# Designing a minibinder against a PemK/MazF family toxin

The target is a type II toxin-antitoxin system PemK/MazF family toxin from Bacteroidota.

Target sequence: MIQFKFGDVVLLNFPFSDGTNFKKRPALIINDFNDGDILVCRITSQKHFDKYDIIVENWAKFGLLIPSSIRVHKLATLDKKLFYKKLGSIDFEIEKQVKSLVSQLTDN

Starting binder: MFTEKQLLEFISDILYGIAYDDDIDEEIVKKYEEFLEKNWKEVKKGLKKLPPSVKKRIKEMIRYAIKKIKERKVPYSPEIIKILNRLLNVLEEA

A model of the two together, with the target as the first chain:
Amino acid sequence: MIQFKFGDVVLLNFPFSDGTNFKKRPALIINDFNDGDILVCRITSQKHFDKYDIIVENWAKFGLLIPSSIRVHKLATLDKKLFYKKLGSIDFEIEKQVKSLVSQLTDN
Amino acid sequence: MFTEKQLLEFISDILYGIAYDDDIDEEIVKKYEEFLEKNWKEVKKGLKKLPPSVKKRIKEMIRYAIKKIKERKVPYSPEIIKILNRLLNVLEEA
Repeated sequence: MIQFKFGDVVLLNFPFSDGTNFKKRPALIINDFNDGDILVCRITSQKHFDKYDIIVENWAKFGLLIPSSIRVHKLATLDKKLFYKKLGSIDFEIEKQVKSLVSQLTDN
Repeated sequence: MFTEKQLLEFISDILYGIAYDDDIDEEIVKKYEEFLEKNWKEVKKGLKKLPPSVKKRIKEMIRYAIKKIKERKVPYSPEIIKILNRLLNVLEEA
């Protein structure tokens, strides 16, 4: 069983709305709890300026194909079977930002 | 009517579904072709309405993806490049 670590940038298989085929979308690994699931947050091509959004200026370095943002508050627990391919890993500066924002998710 | 967000997501889905697929899935390519044929007028109209800076970004993304696809050691369907060039041509017309 593959074990993922915080900061891995991965490509996941998601079904089309009709359920017949899959589309591939990037995500950031937050953690792997060794129970068959992974905790991820969404990576999107859209610019967002919310508190929990990180604009990824060096997207190609992490294996992404397009300018991207990390939406740290858009968390999901997903089945490891959705994993398709590892694209790369975020750097220390983005790790620091993600950790800071994760620690704030329960603040009001 | 397609928003900027919908068009960017559509382009992202095509690029990741095509450029990184080690074993090209002809069914996925066919679904992208079918979507474009059914929605071409709306896709074309939406792309032309995009701000110039967004158009420039999308053109660079598509050119980069074409480069990545052509660098592959495995065969790829000519329809993949045709899809990407079709989109690129609309963006270059403006």

All structures and outcomes here are computed rather than measured, and each ranking reflects how a prediction model rates that variant's interface.

## 1. What do E9Y, L15W and D21Y do to the starting binder?

On the binder's first helix, E9 forms a salt bridge with target R25, and L15 grazes target L65 and I66. Loop residue D21 pairs with target K24 and hydrogen-bonds to target Y84.

Result: The candidate scores below its parent, the best design so far, and has no reliable predicted pose. Trading two salt bridges for bulky rings may be the cost.

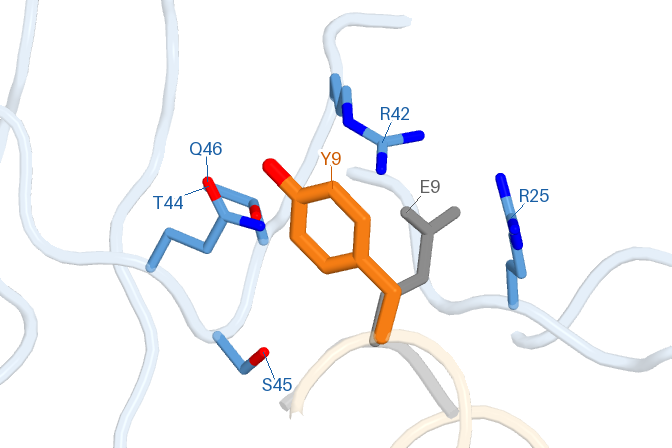
E9Y overlaid on the parent's pose near target R25 and Q46, with the old side chain gray, the new one orange and target residues blue. Throughout, dashed lines are the polar contacts of just the one model drawn; the text counts only contacts that most of the models share.

## 2. How does the binder fare with E27L and Y64F?

E27, on helix 2, only brushes target N21. Y64, on helix 3, rests against target L65.

Result: The ranking is about level, so the parent stays. L27 makes no lasting contact, F64 touches target W59, A60 and L65, and binder L8 picks up target Q46. The tyrosine's hydroxyl appears dispensable.

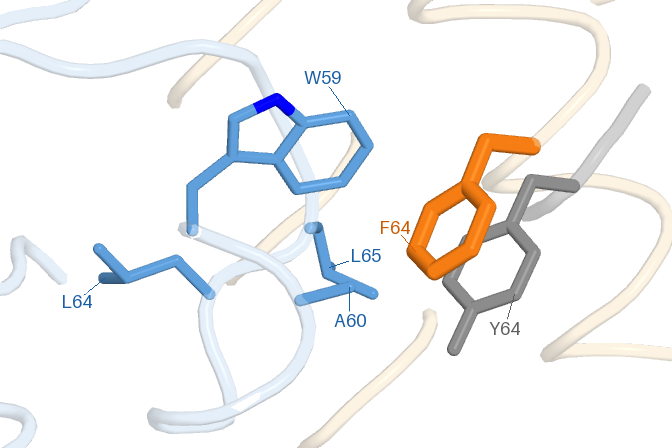
Y64F beside target W59, A60 and L65.

## 3. What comes of G17E, I24L and R57Q?

G17, on helix 1, lies at the edge of target K24, while loop residue I24 has no regular partner. R57, on helix 3, leans on target P67, close to the like charge of target K47.

Result: Predicted affinity is lower, and the binder's placement is uncertain. The parent's few contacts at these positions do not explain the drop.

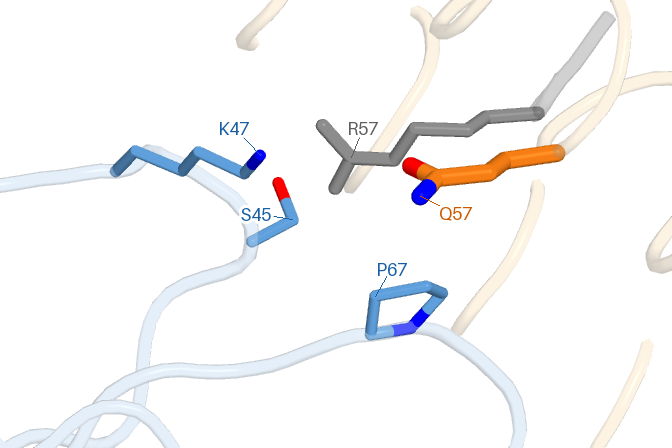
R57Q overlaid on the parent's pose near target K47 and P67.

## 4. What happens with S12G and G17E?

Both positions are on helix 1, where S12 skims target I66 and G17 skims target K24.

Result: This pair ranks lower, with no dependable pose. Glycine can loosen a helix and glutamate needs more room than glycine, but neither explanation is tested alone.

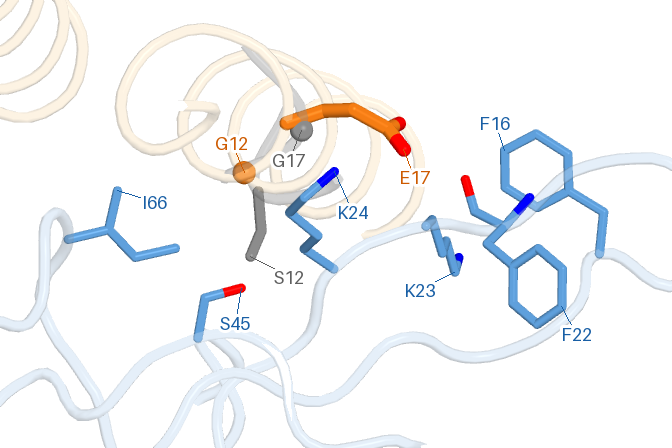
G17E and S12G with target F22, K23, K24 and I66.

## 5. Where do K5D, D21S and R57Q leave the design?

K5, early in helix 1, touches target Q46. D21 holds target K24 and Y84 from its loop, and R57 sits by target P67 and K47.

Result: The candidate scores above the parent and replaces it. D5 still meets Q46, S21 barely reaches its partners, and Q57 has no consistent contact. Less positive charge near target K47 may help, though no single change can be credited. The D21 salt bridge is evidently not essential.

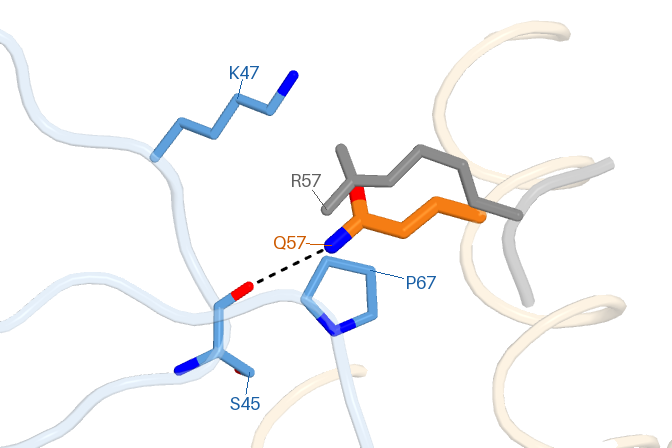
R57Q with target S45, K47 and P67.

## 6. What is the effect of E9L, L15R, Y16H and Y64F?

On helix 1, E9 pairs with target R25 and L15 grazes target L65 and I66. Y16 nestles among target L11, K24, P26, L65 and I66, hydrogen-bonding to the L65 backbone. Y64 covers target W59, A60 and L65.

Result: Predicted affinity is far lower, and no clear pose emerges. Histidine probably cannot match tyrosine's reach in this largely nonpolar site, and the R25 salt bridge is removed too.

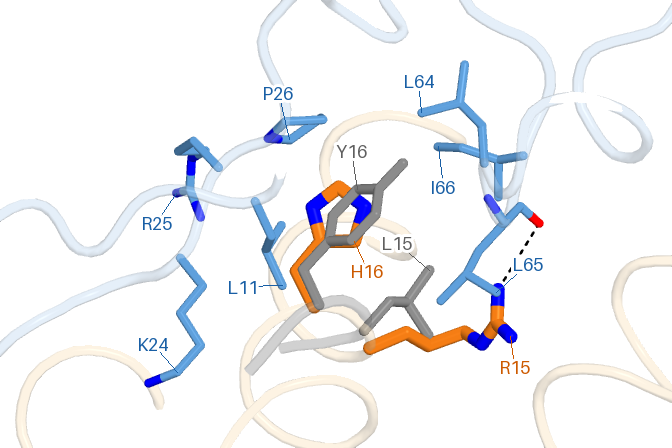
Y16H and L15R among target L11, P26, L65 and I66.

## 7. How do Y16R, E27A, K31E and K68W compare?

Y16 fills the site around target L11, P26 and L65. On helix 2, E27 brushes target N21, while K31 pairs with target D18 and contacts target F16 and T20. K68, on helix 3, just reaches target L65.

Result: The candidate ranks far lower and cannot be placed reliably. Plausible causes are a charge in the nonpolar site and an acid facing D18.

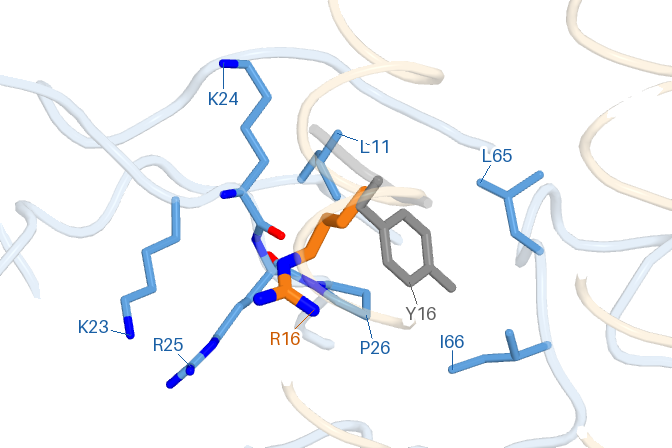
Y16R overlaid on the parent's pose near target L11, P26 and L65.

## 8. What follows from D5N, L8K, D22E and I28K?

D5 and L8, on helix 1, both touch target Q46. Loop residue D22 forms a salt bridge with target K85 and a backbone hydrogen bond to target Y84. I28, on helix 2, lies against target F16 and N21.

Result: It scores below the parent, without a settled pose. Two new lysines may be unwelcome on this lysine-rich target, and a longer acid may fit K85 less well.

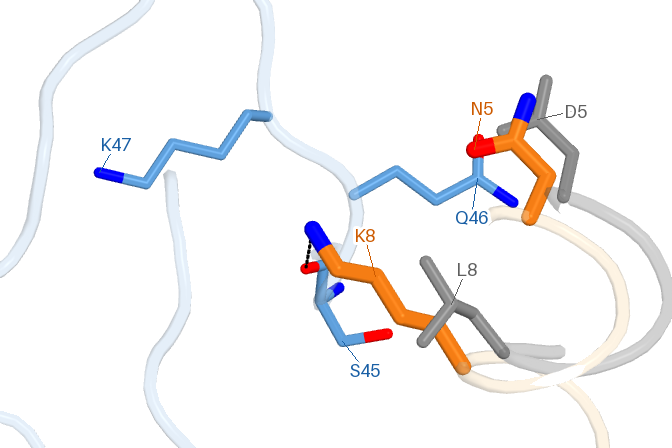
L8K and D5N beside target S45, Q46 and K47.

## 9. What do E9F, K31R and A65W bring?

E9 pairs with target R25, and K31 engages target F16, D18 and T20. A65, on helix 3, makes no regular target contact.

Result: The candidate falls far below the parent, its position unresolved. Arginine keeps the charge at 31, so the lost acid at 9 or the bulk at 65 seems a likelier cause.

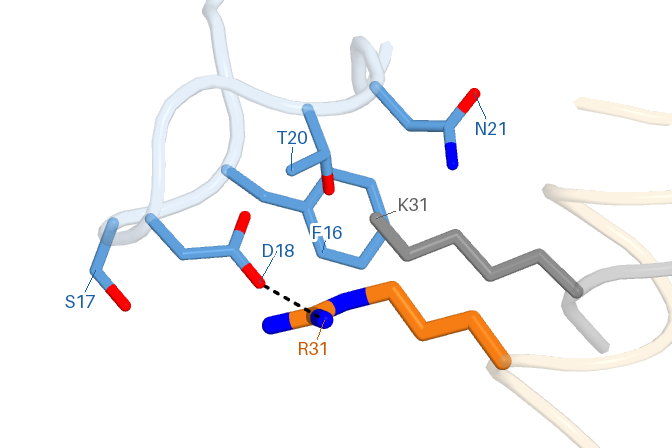
K31R with target F16, D18 and T20.

## 10. What about E34K and Q57R?

Neither E34, on helix 2, nor Q57, on helix 3, touches the target consistently.

Result: Predicted affinity is essentially unchanged, and the parent is kept. K34 stays out of contact, while R57 regains target P67. Restoring arginine without an evident cost suggests that R57Q was not the main source of candidate 5's gain.

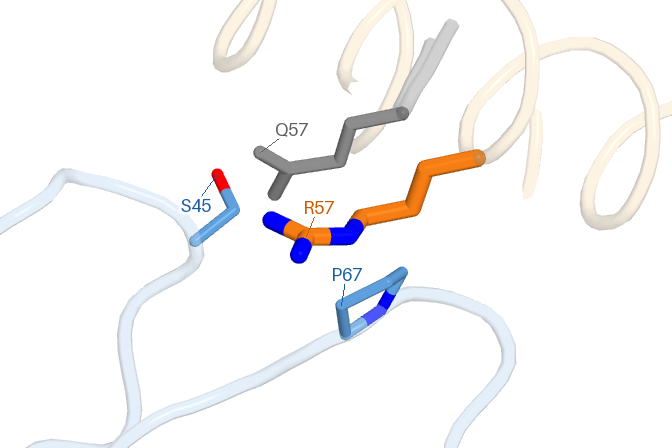
Q57R near target S45 and P67.

## 11. How do Y16R, D22S and Y32D play out?

Y16 sits among target L11, P26 and L65, and D22 links to target Y84 and K85. Y32, on helix 2, lightly touches target F16.

Result: This one ranks far lower and yields no trustworthy pose. Arginine again seems a poor substitute for the ring at 16, although serine also gives up the charge pair with K85.

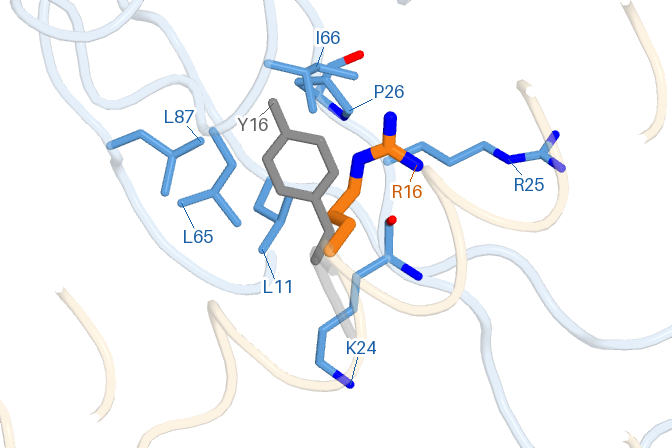
Y16R overlaid on the parent's pose beside target L11, P26 and L65.

## 12. What is the outcome of Y16K, E27V and Y32L?

Y16 combines broad packing with its bond to the target L65 backbone. On helix 2, E27 and Y32 only skim target N21 and F16, respectively.

Result: The candidate scores far below the parent, with no convincing placement. Because the other two positions contribute little contact, replacing the tyrosine with a flexible, charged lysine is the leading suspect.

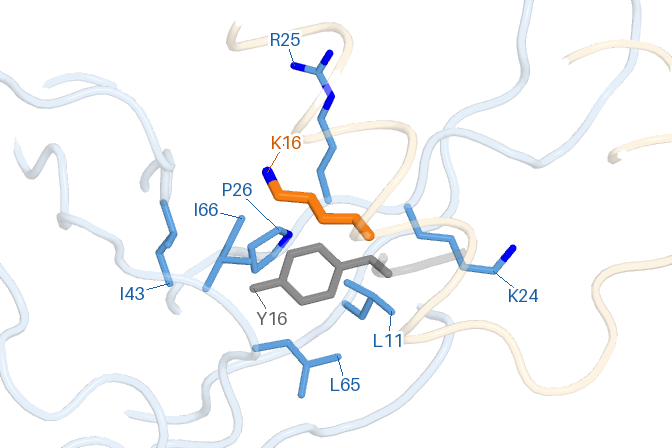
Y16K among target L11, P26, L65 and I66.

## 13. Where do D5L, E9Y, Y20H and Q57N rank?

D5 touches target Q46, E9 pairs with target R25, and Q57 has no steady partner. Y20, on helix 1, lies against target L11, L65 and L87 and hydrogen-bonds to the backbone of target G63. Its own backbone bonds to target K85.

Result: They rank far lower, leaving the pose undetermined. Histidine likely covers the leucines poorly and falls short of G63, while the acid facing R25 is again missing.

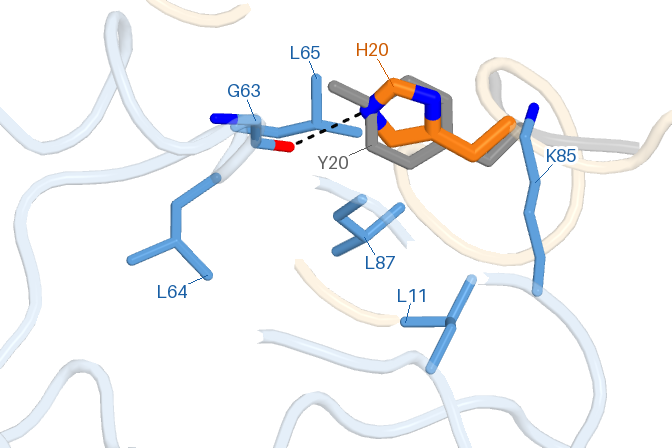
Y20H with target L11, G63, L65, K85 and L87.

## 14. What happens when G17E is paired with Y64D?

G17 has no lasting contact in this parent. Y64 rests on target W59, A60 and L65.

Result: Predicted affinity is higher, and both changes carry forward. E17 packs against target K24 and forms a salt bridge with it, D64 leaves the interface, and binder Y20 gains packing on target K85.

The new charge pair is a plausible benefit, but G17E also appears in lower-ranked candidates 3 and 4. Those retain D21, which already pairs with K24, so the two acids may compete. A contribution from Y64D cannot be excluded.

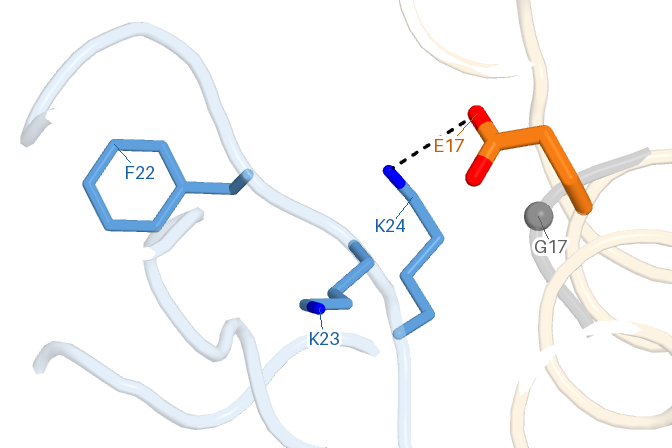
G17E beside target F22, K23 and K24.

## 15. How does the design respond to Y16M and Y20H?

These tyrosines sit one helical turn apart and share target L11 and L65. Y16 hydrogen-bonds to the backbone of target L65, and Y20 to that of target G63.

Result: The candidate scores far below the parent and lacks a credible pose. Methionine is nonpolar but has neither ring nor hydroxyl, and histidine is shorter than tyrosine. At least one of the tyrosines appears critical.

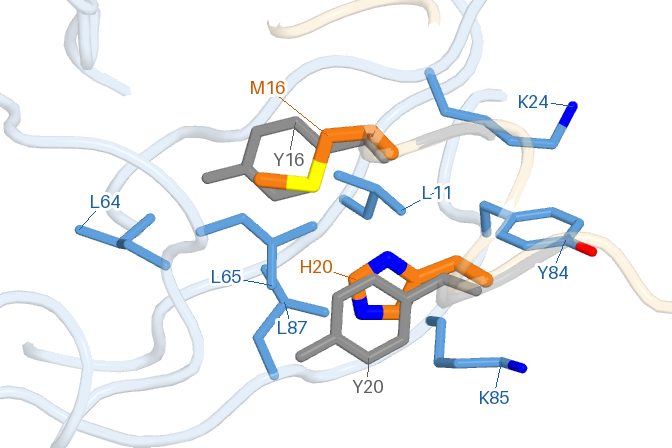
Y16M and Y20H overlaid on the parent's pose near target L11, L65 and L87.

## 16. What do A19I, M61N and I81E do?

A19, on helix 1, touches target L65, and M61, on helix 3, touches target I66. I81, on helix 4, has no steady target contact.

Result: The candidate ranks higher and becomes the parent. I19 keeps the L65 contact, N61 hydrogen-bonds to the L65 backbone, and E81 stays clear. Binder I11 and L15 now pack on target I66 and L65, respectively, while E17 loses its packing on target K24. A snugger fit around L65 probably accounts for the gain.

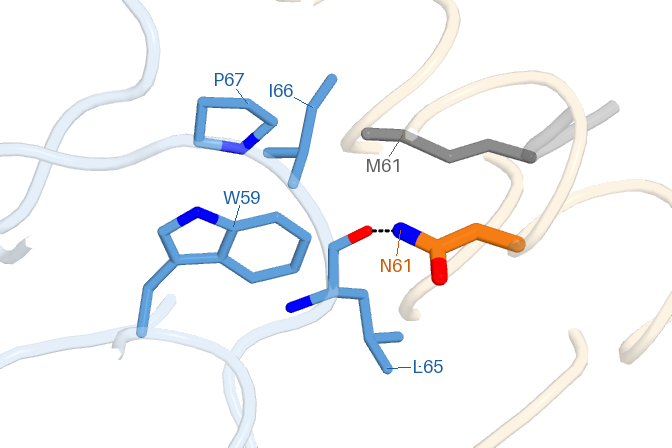
M61N with target W59, L65, I66 and P67.

## 17. What results from S12G, I28Q, L50F and N61Q?

S12 rests on target I66, and I28 on target F16 and N21. Loop residue L50 has no regular contact, and N61 bonds to the target L65 backbone.

Result: Predicted affinity is far higher, and all four changes are kept. Q61 preserves the hydrogen bond and adds packing on target W59 and L65. G12 and Q28 touch the target only lightly, and F50 makes no steady contact. Binder I11 loses target I66, and K31 loses target F16.

Glutamine's extra reach may explain the gain, but it is not tested alone. S12G also appears in lower-ranked candidate 4, so its effect remains unclear.

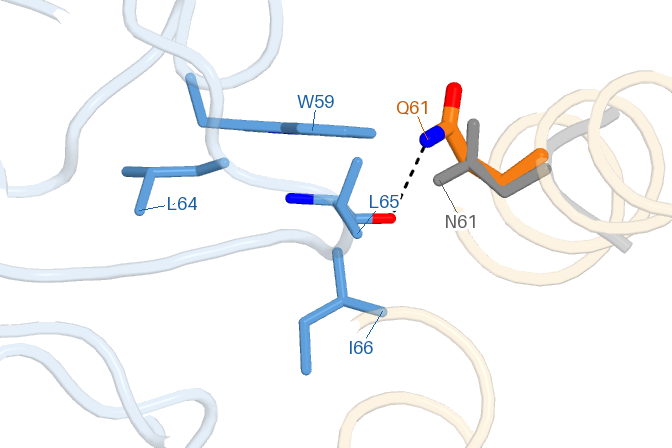
N61Q beside target W59, L64, L65 and I66.

## What does this target want from a binder?

Candidate 17 is the best overall, ranking far above the start with a confidently predicted interface.

Final binder: MFTEDQLLEFIGDILYEIIYSDDIDEEQVKKYEEFLEKNWKEVKKGLKKFPPSVKKQIKEQIRDAIKKIKERKVPYSPEIEKILNRLLNVLEEA

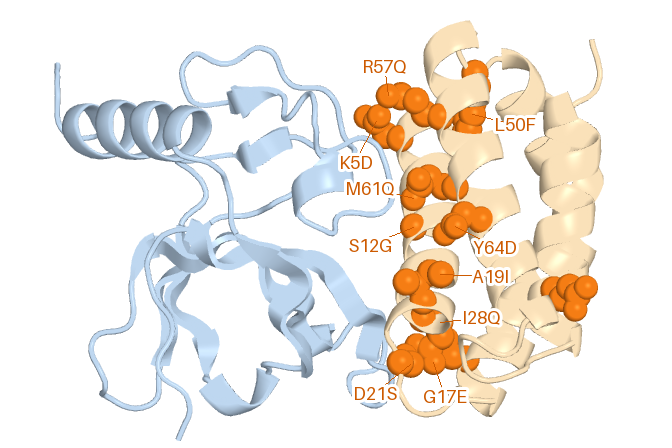
The final complex, with the target pale blue, the binder pale orange and side chains that differ from the start as orange spheres.

The predictions favor tyrosines at binder positions 16 and 20, covering the nonpolar patch around target L11 and L65 and bonding to its backbone. Binder L15, I19 and I58 add nonpolar packing on target L65 and I66. At 61, glutamine supplies both packing and a backbone hydrogen bond.

Around this core, they favor complementary charges: binder E9 and D13 for target R25 (D13 also reaches K23), E17 for target K24, D22 for target K85, and binder K31 for target D18. Position 21 can be a small polar residue, and 64 need not be aromatic.

The changes to avoid are replacing either central tyrosine, putting a nonpolar or aromatic residue at 9, and disturbing D22 or K31. Every candidate that does so ranks lower, although each carries other changes too, so these are patterns rather than isolated effects.